Side-chain changes in a nanobody against a Hymenobacter DUF4259 protein

The target is a DUF4259 domain-containing protein from Hymenobacter, possibly a single domain of it.

Target sequence: MGTWGSGNFDSDDALDYLSDIANPLVEKLMEVVENPELADADEESNHCMAAVEILTMLSQYYSDTRLNPQFVADCRRTVLTQWDETIDELDPDPDYKVARRQVMEQSFDKLLAVVKHWQ

Starting nanobody, numbered sequentially along the chain: QVQLVESGGGLVQAGGSLRLSCAASGFTVSKNFMWWYRQAPGKEREWVAAIEPNSDYTWYADSVKGRFTISRDNAKNTVYLQMNSLKPEDTAVYYCNVMVEQPGGPLEDYWGQGTQVTVSA

Structure prediction before any mutation:
């Protein structure tokens, strides 16, 4: 009952475990939308972007109604805005600044694509 | 401003092939995630394929994997869907799609008018 194949994600138990891993990442992004300083261009924004990347990787087996296209768009706007407002305080290499912003945009766009496919 | 125009649909026999085109304006295709969706009569619109910005990585719905190929031509600002081994189940209106953030606005979803693909037995 709750197992339908021999793959590592072919059971309810494995999918429940995956949800336990993913849930804190979703909650982190929810907090960032409400508290933009949690996305300052520093350690905080890097943690946000790691969460985005991990959720995108897990999306093959995981879905969550809290991760909808509008929420991802709100996260994207919030994180990029806060990053834009704080990155120059770090005196970044101009080439890094441009490249980093592109990676952040692409990562959010990929997560957006994934959650859009769930619809 | 943002516009997507699909073309290349038509009537084809099962087992045949078609190539759809999506001509884009108002944004740069190579800088955006681009999607194909389709909608059969009486069904919800469903995702078919996607291509990542600035790379050749592509994504496919299980129902079309191995038969359809999404690609782009950056010089023509155009996205393609090559459809091989077509089945009657592939009969649908096919839509090109992009999400673009306009200055001062939210990330918005843009669709073309669609192109009809009909696969006869």
């Amino acid at each position: 009952m709750g197992t339908w194949g021999s793959g590592n994600f072919d059971s309810d138990d494995a999918l429940d475990y995956l949800s336990d891993i993913a849930n804190p990442l979703v909650e982190k992004l929810m907090e960032v939308v409400e508290n933009p300083e949690l996305a300052d261009a520093d350690e905080e924004s890097n943690h946000c972007m790691a969460a985005v990347e991990i959720l995108t990787m897990l999306s093959q087996y995981y879905s969550d109604t809290r991760l909808n296209p509008q929420f991802v768009a709100d996260c994207r706007r919030t994180v990029l805005t806060q990053w834009d407002e704080t990155i120059d305080e770090l005196d970044p290499d101009p080439d890094y600044k441009v490249a980093r912003r592109q990676v952040m945009e692409q990562s959010f766009d990929k997560l957006l694509a994934v959650v859009k496919h769930w619809q | 401003q943002v516009q997507l125009v699909e073309s290349g649909g038509g009537l084809v026999q099962a087992g045949g092939s078609l190539r759809l085109s999506c001509a884009a304006s108002g944004f740069t295709v190579s800088k955006n995630f681009m999607w194909w969706y389709r909608q059969a009569p009486g069904k919800e619109r469903e995702w078919v394929a996607a291509i990542e910005p600035n790379s050749d990585y592509t994504w496919y719905a299980d129902s079309v994997k191995g038969r359809f190929t999404i690609s782009r031509d950056n010089a023509k600002n155009t996205v393609y869907l090559q459809m091989n081994s077509l089945k009657p189940e592939d009969t649908a209106v096919y839509y090109c799609n992009v999400m673009v953030e306009q200055p001062g606005g939210p990330l918005e979803d843009y669709w073309g008018q669609g192109t009809q693909v009909t696969v006869s037995a």

All structures and binding effects described here come from computation, and none has been measured.

Trial 1. The interaction made by the W35V variant is predicted to lose strength against the starting design, our first incumbent. The change replaces a large aromatic ring in the binder's CDR1 with a small branched side chain. Neither design settles into a reliable position on the target, so no particular contact can explain the loss.

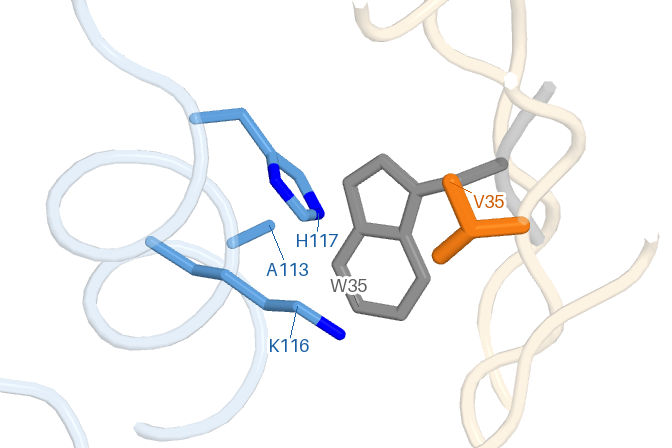
W35V near target Ala113, Lys116 and His117, with the old side chain gray, the new one orange and the target's residues blue. Here and below, any dashes link polar atoms that lie close in one sampled model; a bond that most other predictions lack is treated as absent in the text.

Trial 2. Calculations indicate that W35D disfavors complex formation relative to the incumbent. Again there is no trustworthy arrangement to inspect. A small hydrophobic residue and a small acidic one both fall short of binder Trp35, which suggests that the size of the ring matters. Tryptophan stays.

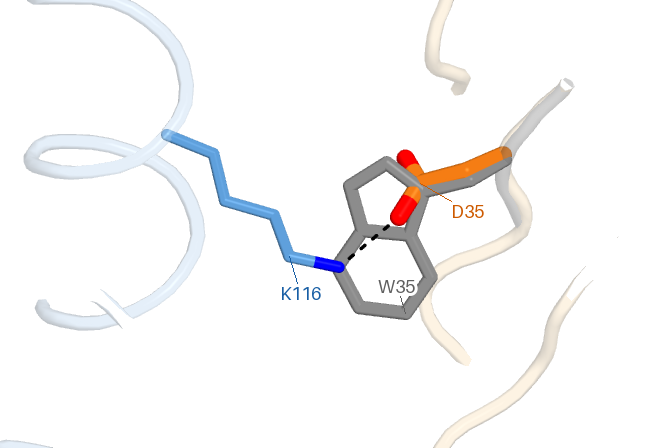
W35D near target Lys116, with the old binder laid onto the new pose.

Trial 3. The D109S variant gives a predicted loss of affinity. Serine removes a negative charge from the binder's CDR3 while leaving a small polar group. The charge may be useful, but the binder's placement is uncertain both before and after, so contacts cannot tell us. The starting design remains the incumbent.

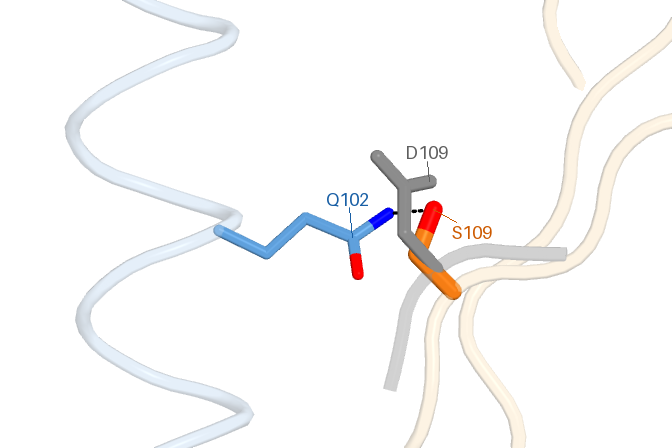
D109S near target Gln102, with the old binder laid onto the new pose.

Trial 4. With F33W and D109E together, the modelled interaction gains strength over the incumbent. A well-defined complex now appears: binder Trp33 in CDR1 lies against target Ala113, and binder Glu109 in CDR3 forms a salt bridge with target Lys116. Tryptophan offers a broader face than phenylalanine, and glutamate carries aspartate's charge one carbon farther out. Either could help, and this trial cannot divide the credit. Both changes are carried forward.

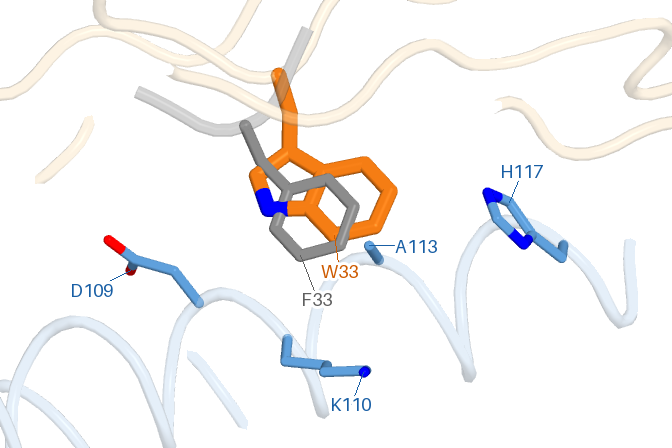
F33W with target Asp109, Lys110, Ala113 and His117.

Trial 5. Calculations indicate that M99V strongly disfavors complex formation. In the incumbent, binder Met99 in CDR3 rests against target Leu112 and Lys116, and with valine the binder no longer has a dependable placement. Valine is hydrophobic too, but it is short and branches next to the backbone, so it probably cannot reach the same surface. Methionine stays.

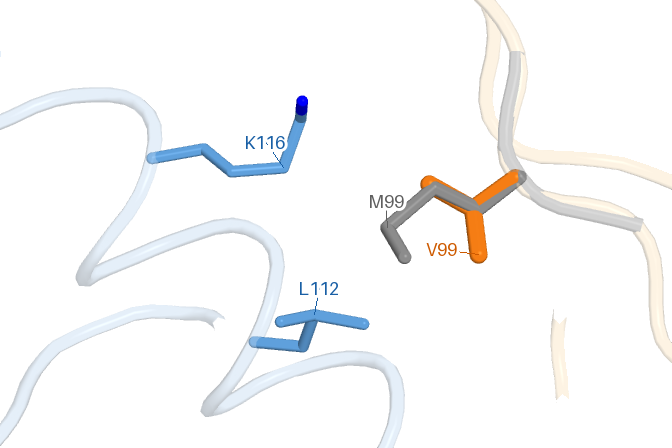
M99V near target Leu112 and Lys116, with the variant laid onto the earlier design's pose.

Trial 6. Combining W35L and A50Q gives a large predicted loss of affinity. Binder Trp35 has been covering target Ala113 and Lys116 and hydrogen bonding to target His117, while binder Ala50 in CDR2 only grazes that histidine. The variant has no settled position. Leucine gives up both the ring and its hydrogen-bond donor, and glutamine may crowd a space that suits alanine. Either could be responsible, and neither is kept.

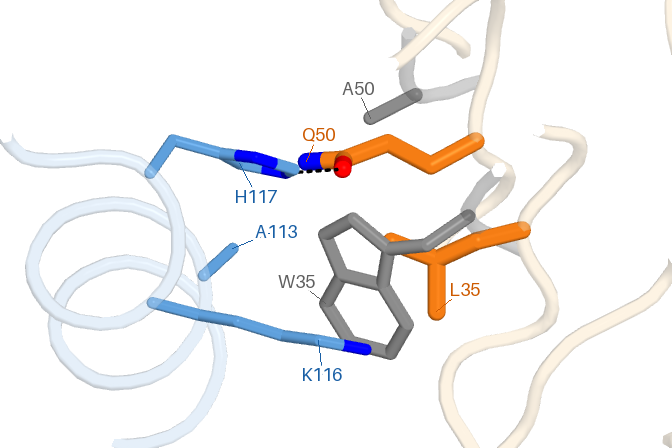
W35L and A50Q with target Ala113, Lys116 and His117.

Trial 7. The interaction made by the E109R variant is expected to lose much of the incumbent's strength. Binder Glu109 pairs with target Lys116, whereas the arginine variant cannot be placed reliably. The likely cause is charge reversal, which would put a positive group beside a positive lysine and turn attraction into repulsion. Glutamate is retained.

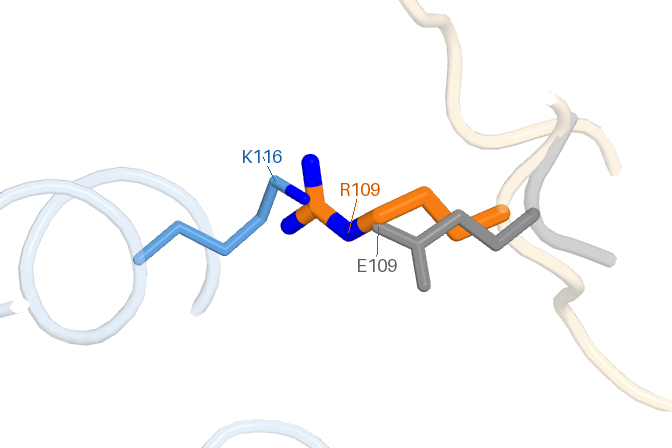
E109R near target Lys116, with the variant laid onto the earlier design's pose.

Trial 8. Calculations indicate that M99L with L107E strongly disfavors complex formation. The incumbent sets binder Met99 against target Leu112 and Lys116, and binder Leu107, also in CDR3, against target Arg76. After the changes, the complex is poorly defined. Glutamate may look like a natural partner for arginine, but arginine also has a hydrocarbon stem that leucine can lean on. The shorter reach of leucine at 99 could equally be at fault, and both changes are dropped.

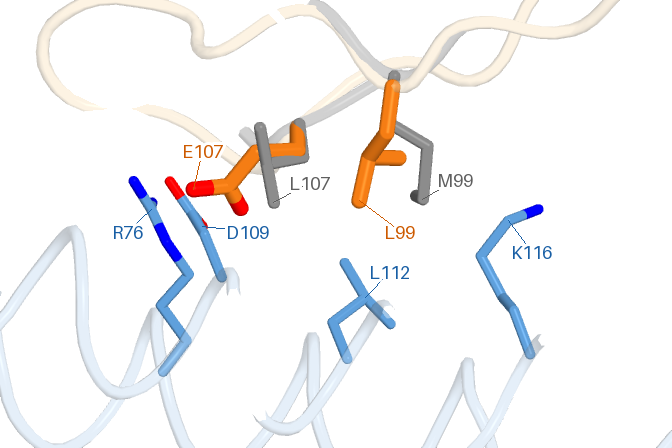
L107E and M99L near target Arg76, Asp109, Leu112 and Lys116, with the variant laid onto the earlier design's pose.

Trial 9. The W59Q variant gives roughly the same predicted affinity as the incumbent. Glutamine at this CDR2 position sits against target His117 as tryptophan does, and binder Trp47 in the framework gains a hydrogen bond to the same histidine. The contact at 59 apparently does not need an aromatic ring, although the new bond may be offsetting a loss. With no clear gain, Trp59 stays.

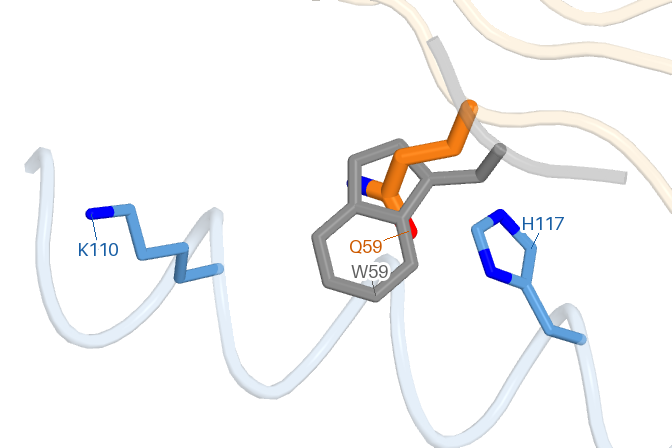
W59Q with target Lys110 and His117.

Trial 10. The modelled interaction of the L107A variant is far weaker than the incumbent's. Trimming binder Leu107 to a methyl group removes most of the side chain that meets target Arg76, and the binder's position becomes uncertain. Because this change comes alone, it shows that the prediction depends on the leucine, probably for the nonpolar surface it supplies. Leu107 is kept.

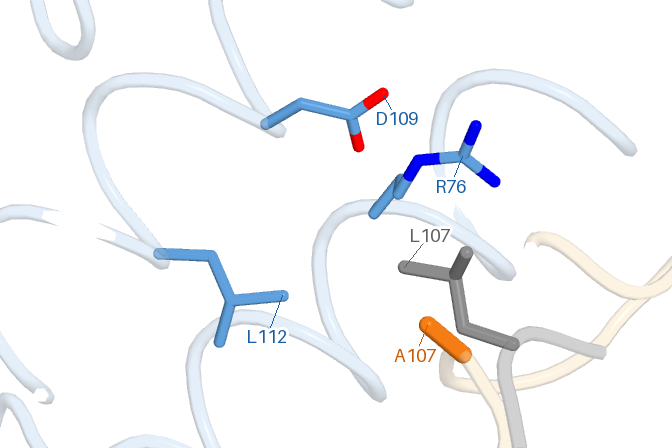
L107A near target Arg76, Asp109 and Leu112, with the variant laid onto the earlier design's pose.

Trial 11. Calculations indicate that W35Y with L107F strongly disfavors complex formation. Binder Trp35 contacts target Ala113, Lys116 and His117, and binder Leu107 contacts target Arg76, but the variant yields no credible arrangement. Both changes preserve broad chemical character while altering shape: tyrosine holds its donor in a different place, and phenylalanine is flatter and larger than leucine. We cannot tell which matters more, and the incumbent stands.

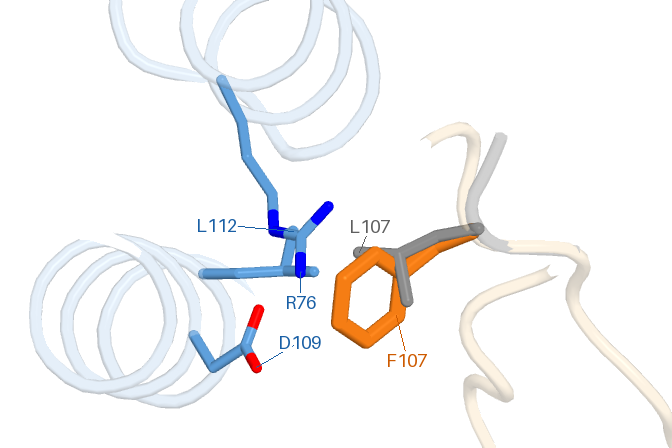
L107F near target Arg76, Asp109 and Leu112, with the variant laid onto the earlier design's pose.

Trial 12. The A50P variant gives a large predicted loss of affinity and no longer docks in a well-defined way. Binder Ala50 makes only slight contact with target His117, too little to explain such a drop. Proline restricts the backbone and lacks an amide hydrogen, so it may distort the strand at the base of CDR2. Alanine stays.

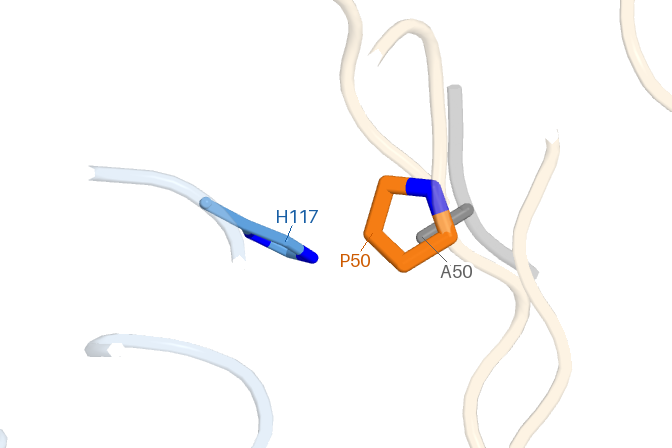
A50P near target His117, with the variant laid onto the earlier design's pose.

Trial 13. The interaction made by the M99Y variant is predicted to gain strength over the incumbent. Binder Tyr99 meets target Leu112 and Lys116 just as methionine does, and binder Trp35 now reaches Leu112 as well. A long, flat side chain plausibly fills this patch more completely, giving the leucine and the lysine's hydrocarbon stem a broad surface to rest on. This variant becomes the incumbent.

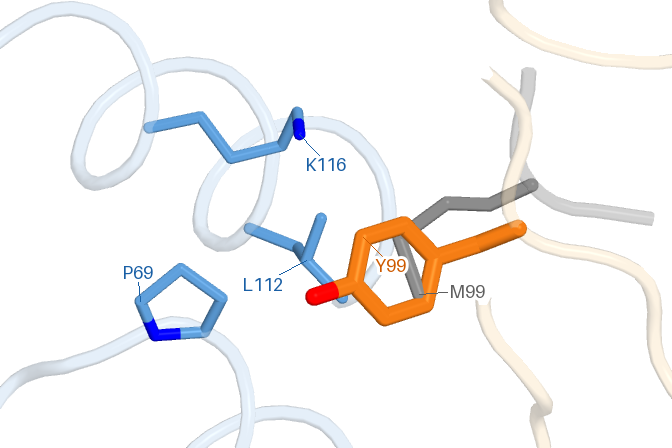
M99Y with target Pro69, Leu112 and Lys116.

Trial 14. Calculations indicate that W33F, a return to the starting residue, strongly disfavors complex formation. In the incumbent, binder Trp33 lies across target Asp109, Lys110 and Ala113. Phenylalanine touches the same residues, and binder Trp59 even gains a contact with target Lys110, so the contacts alone do not explain the loss. The larger ring may cover this stretch of helix more closely. Trp33 is retained, and its contribution is now isolated from that of D109E.

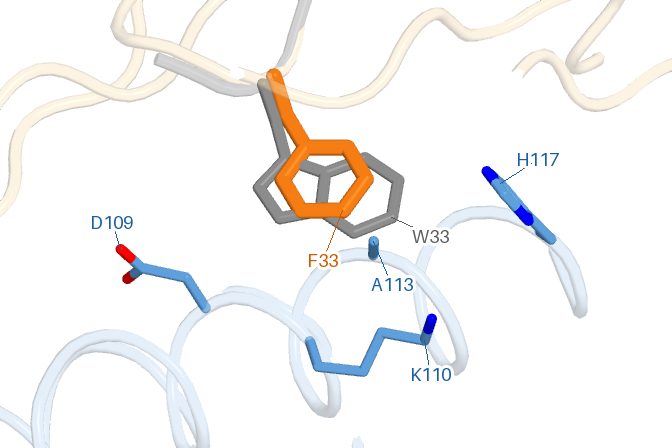
W33F with target Asp109, Lys110, Ala113 and His117.

Trial 15. The W33H variant gives a large predicted loss of affinity. The contacts of binder Trp33 with target Asp109, Lys110 and Ala113 give way to an uncertain placement of the whole binder. Histidine has a ring nitrogen but is smaller and more polar. Taken with phenylalanine, it suggests that this site calls for the full double ring, so tryptophan stays.

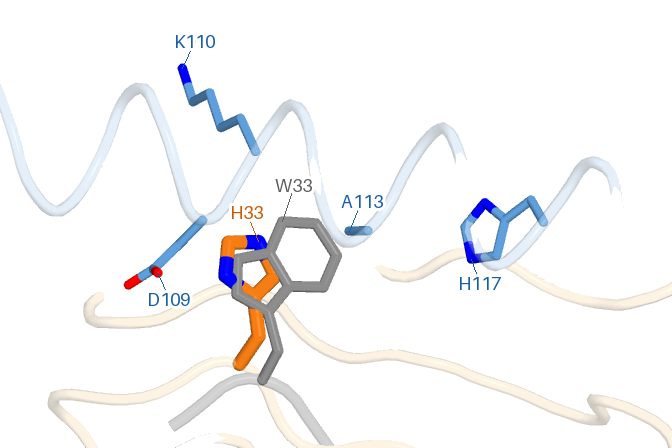
W33H with target Asp109, Lys110, Ala113 and His117.

Trial 16. The interaction made by the Y99Q variant is computed to be much weaker than the incumbent's. Binder Tyr99 covers target Leu112 and Lys116, while the glutamine variant finds no reliable position. Glutamine is about as long as methionine but ends in a polar amide. Since short, hydrophobic valine also does poorly, the position seems to need both reach and nonpolar surface. Tyrosine is kept.

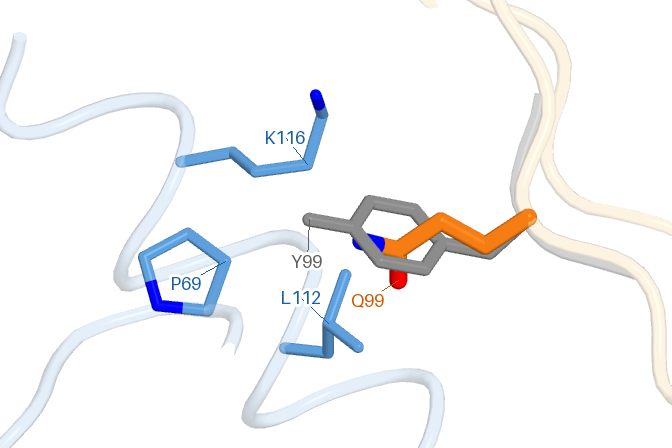
Y99Q near target Pro69, Leu112 and Lys116, with the variant laid onto the earlier design's pose.

Trial 17. Calculations indicate that P106I favors complex formation. Proline and isoleucine at this CDR3 position both merely brush target Arg77, so the direct contact explains little. Elsewhere, binder Trp59 gains a contact with target Lys110, and binder Glu101 is no longer close to the like-charged target Glu105. The Trp59 contact also appears with W33F and is evidently not sufficient by itself. Removing proline may let the loop shift and ease the repulsion. The change is carried forward.

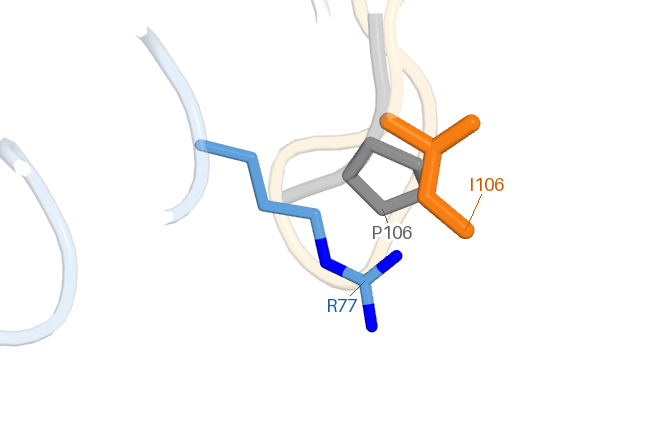
P106I with target Arg77.

Trial 18. The G105L variant gives a predicted gain in affinity. Binder Gly105 in CDR3 has no side chain and makes only glancing contact with target Arg76 and Arg77. Leucine nestles against target Arg77, Leu80 and Thr81. It probably helps by burying nonpolar surface on this helix that glycine leaves uncovered, and the variant becomes the incumbent.

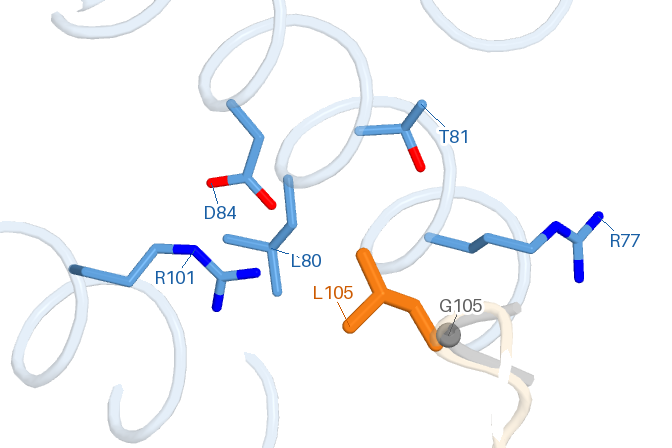
G105L with target Arg77, Leu80, Thr81, Asp84 and Arg101.

The best design overall carries F33W, M99Y, G105L, P106I and D109E. Its predicted binding is far better than that of the starting design, and its modelled interface is well defined.

Final nanobody sequence: QVQLVESGGGLVQAGGSLRLSCAASGFTVSKNWMWWYRQAPGKEREWVAAIEPNSDYTWYADSVKGRFTISRDNAKNTVYLQMNSLKPEDTAVYYCNVYVEQPGLILEEYWGQGTQVTVSA

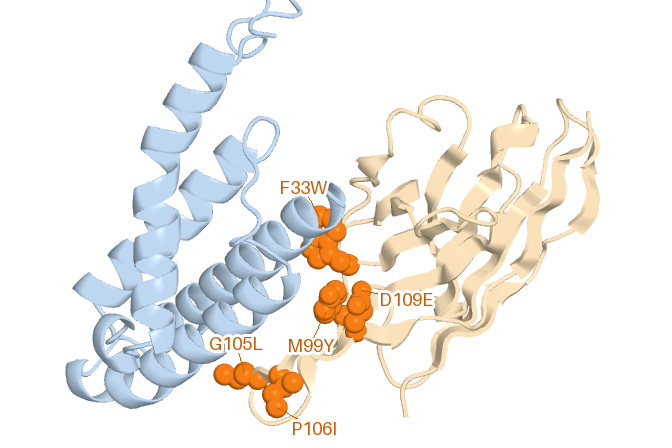
The final complex, with the target pale blue, the binder pale orange and the side chains that differ from the start shown as orange spheres.

The predictions favor a binder that spans two helical stretches of this target. On the stretch from target Lys110 to His117, they favor large aromatic side chains: binder Trp33 over Lys110 and Ala113, Trp35 over Ala113 and Lys116 with a hydrogen bond to His117, and Tyr99 over Leu112 and Lys116. Target Lys116 is the hub, also receiving hydrogen bonds from binder Tyr37 and Asn97 and a salt bridge from binder Glu109. Binder Trp47 and Trp59 flank target His117, though position 59 also tolerates glutamine.

On the stretch from target Ala73 to Thr81, the predictions favor aliphatic side chains in CDR3, with binder Leu105 against Arg77, Leu80 and Thr81, and binder Leu107 against Ala73 and Arg76. Between them, isoleucine is preferred to proline at 106, perhaps for its effect on the loop. Binder Glu101 adds a salt bridge to target Arg76, although neither it nor Tyr37, Trp47 or Asn97 is tested by substitution.

The predictions argue against smaller side chains at binder positions 33 and 35, valine or glutamine at 99, alanine at 107, proline at 50, and a positive charge at 109. Overall, they favor covering the target's nonpolar patches, including the stems of its lysines and arginines, with side chains of the right size and shape, while acidic groups meet the charged tips of target Lys116 and Arg76.